# Mutating a nanobody against a Bacteroidota cupin

The target is a quercetin dioxygenase-like cupin family protein from Bacteroidota, possibly just one domain of it.

Target sequence: MKQSKEFLLHKEIAVETVGNGVTRQIFGYNSQILLAKITFEKGSIGDVHQHPHVQTSYIESGKFEVMINNSKQILEKGDGFFVPGDTDHGVVCLEAGVIIDTFTPAREDFLK

The site lies on strands carrying I45, E65, M67, K72, V92 and L94, bordered by loop residues N20, E41, K42, D47 and V48. It mixes hydrophobic side chains with charges and accessible backbone.

The binder is a 112-residue nanobody, numbered sequentially rather than by an antibody scheme. Every mutation is in the binder.

Starting sequence: EVQLVESGGGLVQAGGSLRLSCVASGISIEDSVLAWYRQPPGNERDWVATIYEDIIRYADSVKGRFTVSRDNAKNTLYLQMNSLEPEDTATYYCWDFWNRIWGQGTLVTVSS

Predicted starting complex, target first:
């Protein structure tokens, strides 16, 4: 497993398109943890999916409707959400913005 | 039980128009995140448009030619397709994002 630099400057981090109107920048990581910055255009969608990784997320900006299992909640700047392992979750972007996602263990699938 | 049933497909000349319908049961169109996808012959499904409340997104390939709308009283999603091109030939599917349910599709063939 690779490890990131200690200091991560956003302008030096590759921006990867991961969906229509959705981009990702991978920040700090090692095998145990990974932080990603996900940027959404208005109306873009993070598809409902699941993974074994535990996820904690923070809404840096914008407004989102988030589903975890069968529960939905509208979240905005300053709010967060928590996804246990193997739990369905998805998002719809209501106002363009940014979600910060942290995973344990690292999402190794993001690093290829 | 959630069901989506598409209709309105057919054969049309290039430059023509068609309106597709997606009738929903078991959900309320008004409260749903819905999308149109299309699958050209021998290809993967491509995203066409998404609607949630007053937020509508279109794929670049259809902007200005296709319009999504809905009739809440009839629990029906529409796709108005104008200025059709042979490249629009595909099976068109309605998709419910939260429930992850596909319709069975309706075939649109655009001839030269």
């Amino acid at each position: 497993m690779k490890q990131s630099k200690e200091f991560l400057l956003h302008k030096e981090i590759a921006v990867e398109t991961v969906g229509n109107g959705v981009t990702r920048q991978i920040f700090g990581y090692n095998s145990q943890i990974l932080l990603a910055k996900i940027t959404f255009e208005k109306g873009s969608i993070g598809d409902v999916h699941q993974h074994p990784h535990v996820q904690t997320s923070y809404i840096e900006s914008g407004k989102f409707e988030v589903m975890i299992n069968n529960s939905k909640q509208i979240l905005e700047k300053g709010d967060g959400f928590f996804v246990p392992g193997d739990t369905d979750h998805g998002v719809v972007c209501l106002e363009a913005g940014v979600i910060i996602d942290t995973f344990t263990p690292a999402r190794e699938d993001f690093l290829k | 039980e959630v069901q989506l049933v598409e209709s309105g497909g057919g054969l049309v000349q290039a430059g023509g128009s068609l309106r597709l319908s997606c009738v929903a049961s078991g959900i309320s169109i008004e409260d749903s995140v819905l999308a149109w996808y299309r699958q050209p012959p021998g290809n993967e499904r491509d995203w066409v448009a998404t609607i949630y409340e007053d937020i509508i997104r279109y794929a670049d390939s259809v902007k200005g030619r296709f319009t999504v709308s809905r009739d809440n009283a009839k629990n029906t999603l529409y796709l108005q397709m104008n200025s059709l091109e042979p490249e629009d030939t595909a099976t068109y599917y309605c998709w419910d994002f939260w429930n992850r349910i596909w319709g069975q599709g309706t075939l649109v063939t655009v001839s030269s």

At the outset, the binder's CDR2 residues Y52, I55 and R57 face target E65, L94 and the E41 loop, respectively. In CDR3, F97 and W98 lie across the strands, while R100 reaches target V48 and D88. All structures and binding outcomes here are predictions, with no affinity measurements behind them.

## Step 1: Y52S/R57E

Problem: What does Y52S/R57E do in CDR2?

Solution: The variant is predicted to bind far worse than the start, and cannot be placed reliably. Y52 had hydrogen-bonded to target E65, while R57 formed a salt bridge with E41 and hydrogen bonds to N20 and the K42 backbone. Serine is probably too short, and glutamate may repel target E41.

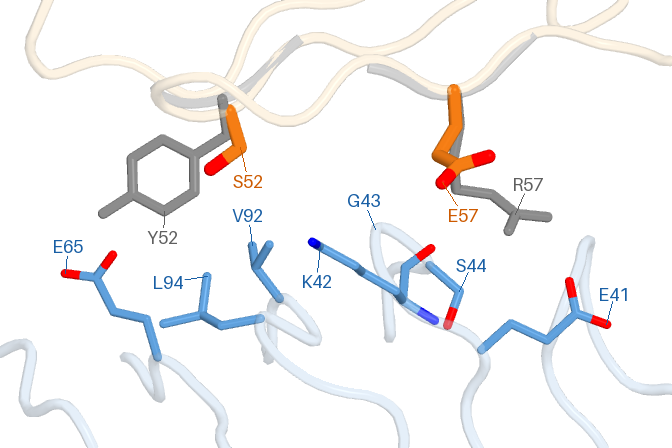
R57E/Y52S laid onto the earlier pose near target E41, K42 and E65, with old side chains gray, new ones orange and target residues blue. These views use one predicted model apiece and draw its polar contacts as dashes; the text goes by what most predictions agree on, which may be fewer bonds.

## Step 2: Y52F/R100Y

Problem: How does Y52F/R100Y, spanning CDR2 and CDR3, fare?

Solution: It scores far below the start. F52 still touches target V92 and L94 but lacks the hydroxyl that bonded to E65. Y100 stays against target V48 without the salt bridge to D88, and binder I55 loses L94. Either mutation could be responsible.

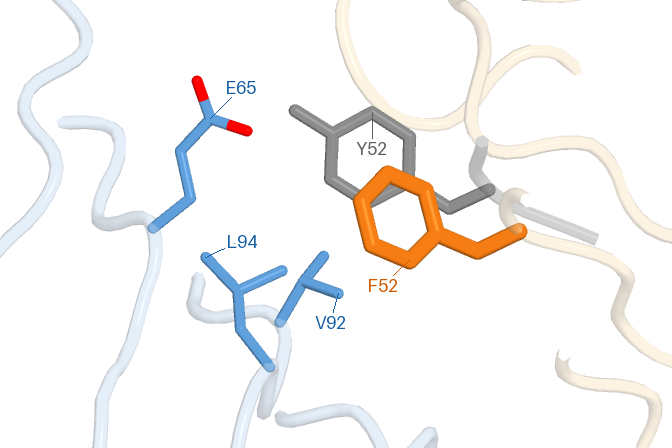
Y52F with target E65, V92 and L94.

## Step 3: T50M/E53K

Problem: What follows from T50M/E53K in CDR2?

Solution: The pair is predicted to boost binding and gives the best design so far. T50 only grazed target I45, whereas the longer M50 rests on G43, and binder F97 gains target G90. Position 53 has no steady contact before or after, though lysine may suit the acidic surface nearby. Their contributions cannot be separated.

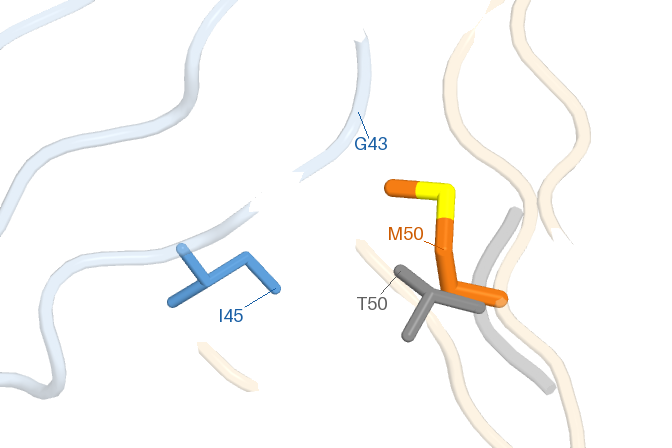
T50M with target G43 and I45.

## Step 4: Y52N

Problem: What happens with Y52N alone?

Solution: This is expected to be a much weaker binder than the step 3 design. N52 loses the hydrogen bond to target E65 and only brushes V92 and L94, while binder F97 leaves G90. Polarity alone seems insufficient without the reach and surface of a ring.

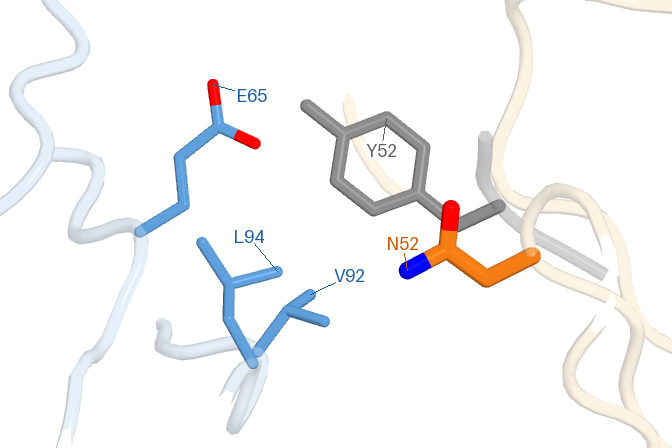
Y52N with target E65, V92 and L94.

## Step 5: Y52F/W98Y

Problem: How do the aromatic swaps Y52F/W98Y compare?

Solution: They are predicted to diminish binding. F52 lies against target E65 and L94 with no hydrogen bond. Y98 bonds to E65 and keeps target M67 and K72, but loses V92, which the larger tryptophan reached. The new bond apparently does not cover the losses.

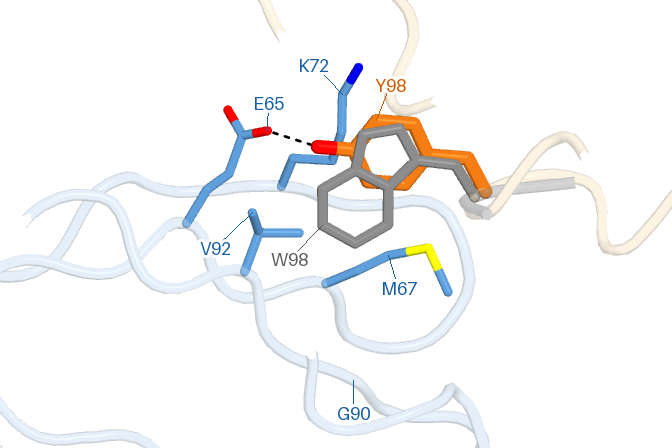
W98Y with target E65, M67, K72 and V92.

## Step 6: Y52K/R57Y

Problem: Where does Y52K/R57Y in CDR2 lead?

Solution: It scores far below the best design so far, with no dependable binding geometry. Lysine could in principle pair with target E65, but it lacks a ring, and tyrosine cannot reproduce the salt bridge from R57 to target E41.

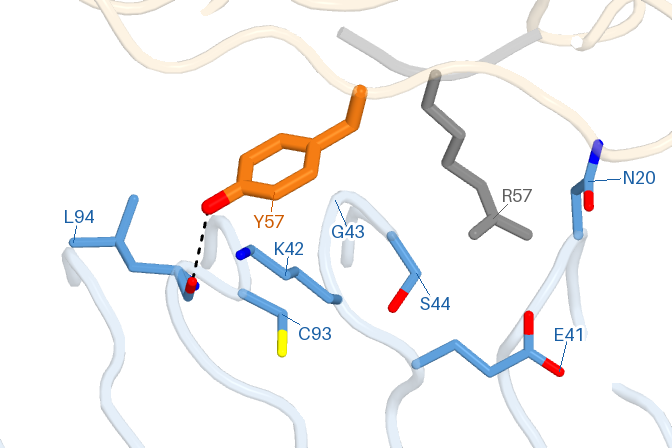
R57Y with target N20, E41, K42 and G43.

## Step 7: I55E/R57A

Problem: What is the effect of I55E/R57A in CDR2?

Solution: The nanobody is predicted to bind much more weakly, and its placement is uncertain. I55 had rested against target K42 and L94, so glutamate may put a charge on a greasy patch. Alanine cannot make any of R57's side-chain hydrogen bonds.

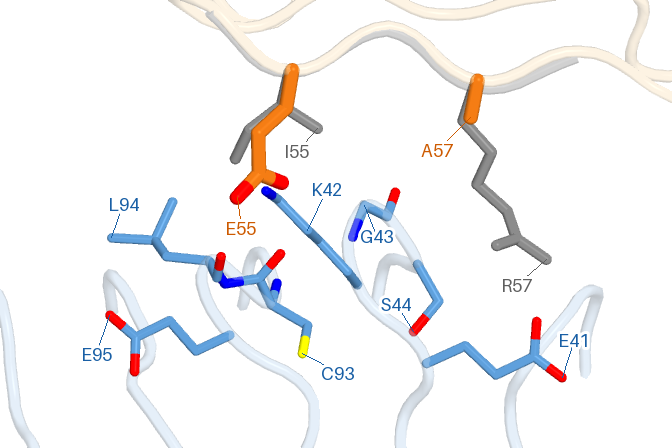
R57A/I55E laid onto the earlier pose near target E41, K42 and L94.

## Step 8: R100Q

Problem: What does R100Q do in CDR3?

Solution: It is predicted to bind more tightly and becomes the best design so far, alongside T50M/E53K. Q100 keeps the contact with target V48 and gives up the salt bridge to D88. That bridge evidently is dispensable, though the contacts do not explain the gain.

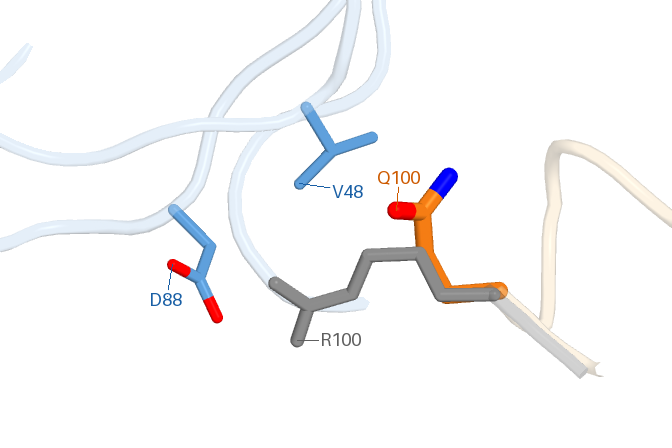
R100Q with target V48 and D88.

## Step 9: V33D/Y52H

Problem: How does V33D/Y52H, across CDR1 and CDR2, turn out?

Solution: It is predicted to bind far worse than the step 8 design. V33 had leaned on target V92, while D33 brings a negative charge close to E65, a likely repulsion. H52 touches target L94 but makes no bond to E65. Binder W98 gains target V48, G90 and V91, apparently without compensating.

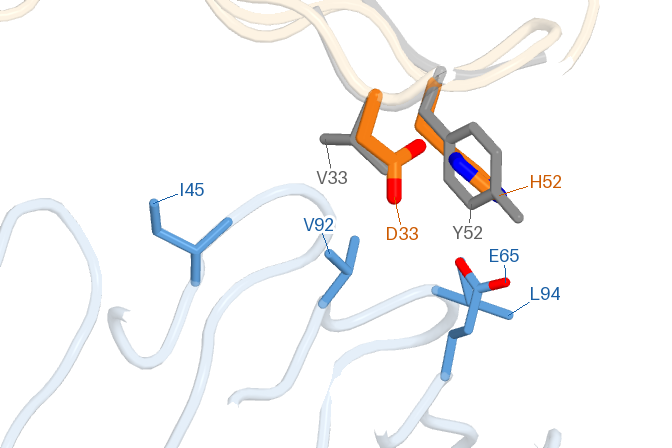
Y52H/V33D with target I45, E65, V92 and L94.

## Step 10: Q100L

Problem: What about Q100L in CDR3?

Solution: Leucine scores below glutamine. Both touch target V48, so the contacts offer no explanation. The position may be partly exposed to water, which would suit a neutral polar side chain.

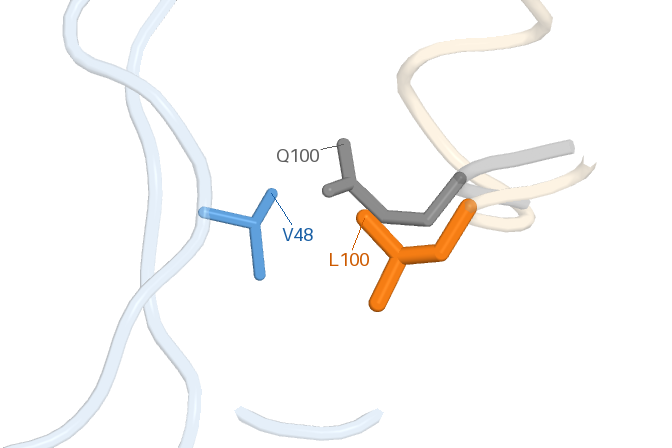
Q100L with target V48.

## Step 11: F97E

Problem: What happens when F97E replaces a CDR3 ring with an acid?

Solution: Predicted binding is about the same, and the step 8 design stays. E97 keeps target I45 and hydrogen-bonds to the V48 backbone, but sits near the like-charged D47. Binder W98 picks up target V48, G90 and V91, which F97 had covered. Gains and losses seem to cancel.

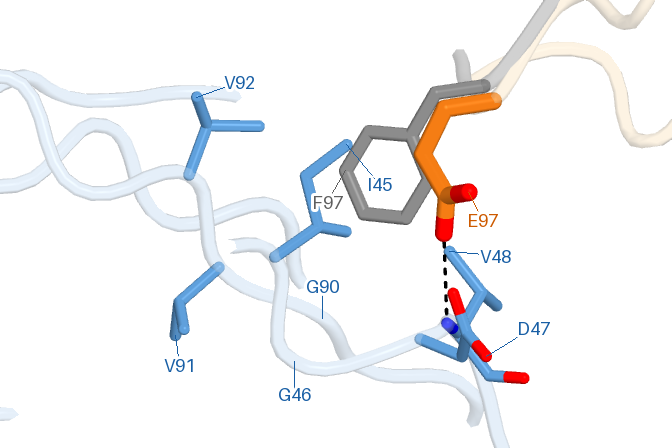
F97E with target I45, D47, V48, G90 and V91.

## Step 12: M50Q/F97V/W98Y/Q100L

Problem: How does the combination M50Q/F97V/W98Y/Q100L fare?

Solution: It is expected to be a far weaker binder. Q50 bonds to the target's G43 backbone and Y98 to E65, but V97 retains only I45 from the broad patch under F97. Binder R57 also loses its bond to target N20. L100, still against target V48, was already unfavorable alone, but the remaining blame cannot be assigned.

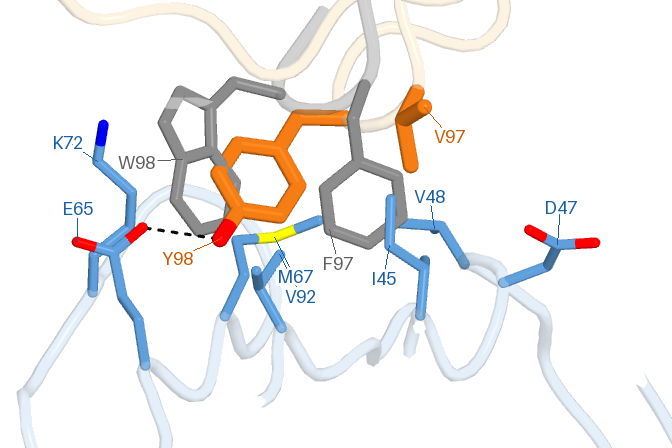
W98Y/F97V with target I45, V48, E65, M67 and K72.

## Step 13: M50S/R57H

Problem: What comes of M50S/R57H in CDR2?

Solution: The pair is predicted to diminish binding sharply, leaving no trustworthy model of the complex. Serine probably cannot reach target G43 as M50 did. Histidine, shorter than arginine and mostly neutral, is likely a poor partner for target E41.

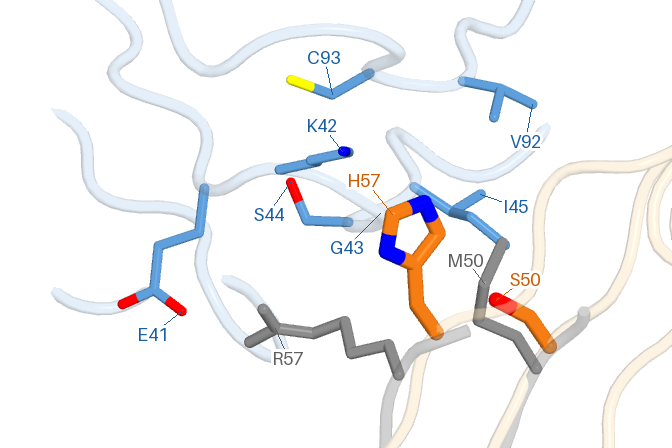
R57H/M50S with target E41, K42, G43 and I45.

## Step 14: M50L/R57S/F97Y/W98Y

Problem: How does M50L/R57S/F97Y/W98Y compare?

Solution: It scores far below the best design so far. Y97 adds hydrogen bonds to the backbone of target G46 and V91, and Y98 bonds to E65 while losing V92. However, L50 and S57 only skim the target around G43, and the arginine's polar network is gone. That loss plausibly outweighs the new bonds.

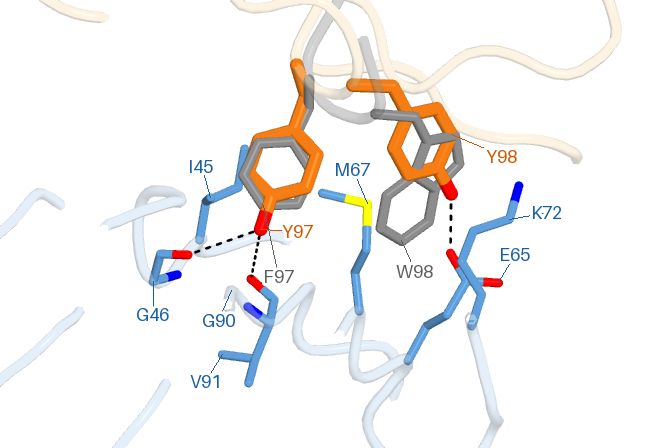
F97Y/W98Y with target G46, E65, M67, K72 and V91.

## Step 15: I29L/Y52H/I55V/F97E

Problem: What does I29L/Y52H/I55V/F97E, spanning all three CDRs, do?

Solution: It is predicted to bind better than the step 8 design and becomes the best design so far. Unlike in step 9, H52 hydrogen-bonds to target E65, and it rests on V92. Binder K53 now forms a salt bridge with E65, perhaps given room by the smaller ring.

V55 keeps target K42 and L94, and E97 again bonds to the V48 backbone despite nearby D47. Binder V33 gains target I45, and W98 gains V48. Position 29 has no steady contact either way. No single mutation can take the credit.

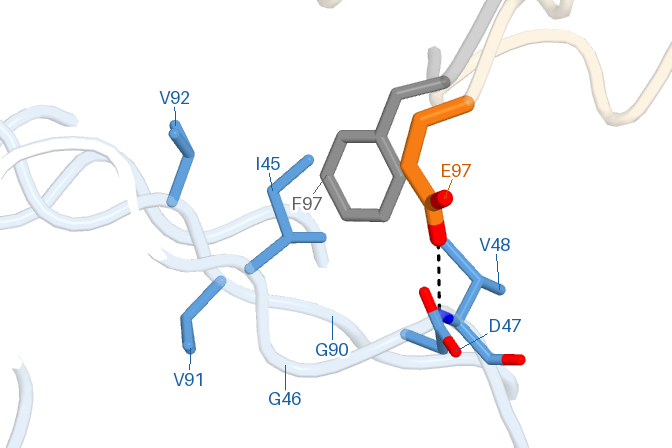
F97E with target I45, D47, V48 and V91.

## Step 16: D31N

Problem: What does D31N do in CDR1?

Solution: It scores about level with the step 15 design and is not kept. D31 only grazes target E65 and K72, and N31 only E65, so the position is probably too peripheral for this change to matter.

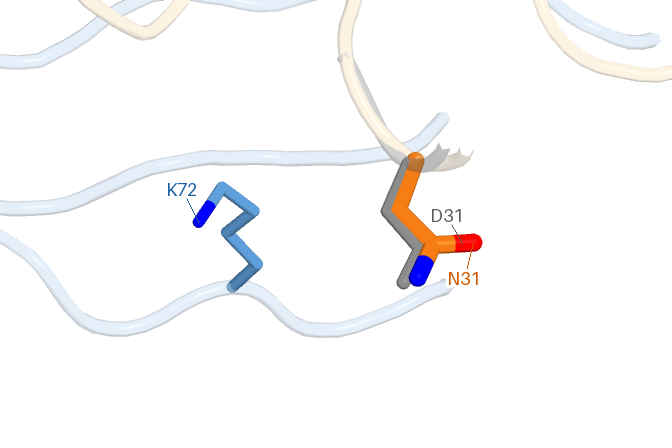
D31N with target K72.

## The final design

The best design overall comes from step 15 and carries I29L/T50M/Y52H/E53K/I55V/F97E/R100Q. It is predicted to bind far better than the start, with a confidently modelled interface.

Final sequence: EVQLVESGGGLVQAGGSLRLSCVASGISLEDSVLAWYRQPPGNERDWVAMIHKDVIRYADSVKGRFTVSRDNAKNTLYLQMNSLEPEDTATYYCWDEWNQIWGQGTLVTVSS

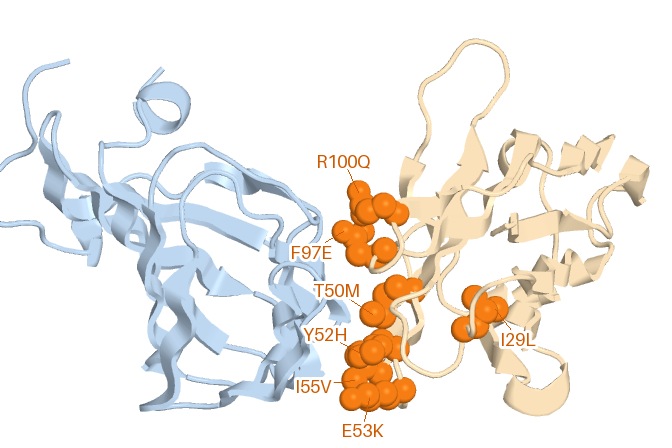
The final complex, with the target pale blue, the binder pale orange and side chains that differ from the start as orange spheres.

## What this target wants

The predictions favor a ring at binder position 52 that hydrogen-bonds to target E65: tyrosine, or histidine in the final setting, where K53 also pairs with E65. They favor R57 against target N20, E41 and K42, and W98 across M67, K72 and V92. Every variant replacing R57 or W98 fares worse, although each carries other mutations too.

Around these, the favored designs have V33 on target I45 and V92, M50 on G43, and isoleucine or valine at 55 on L94. Position 97 accepts phenylalanine for coverage or glutamate for a backbone bond to target V48. At position 100, glutamine scores above both arginine and leucine.

The predictions argue against short polar residues at 52 and, less directly, against losing its bond to target E65 or placing acids at 33, 55 or 57. New hydrogen bonds elsewhere do not rescue the variants that give up the main contacts.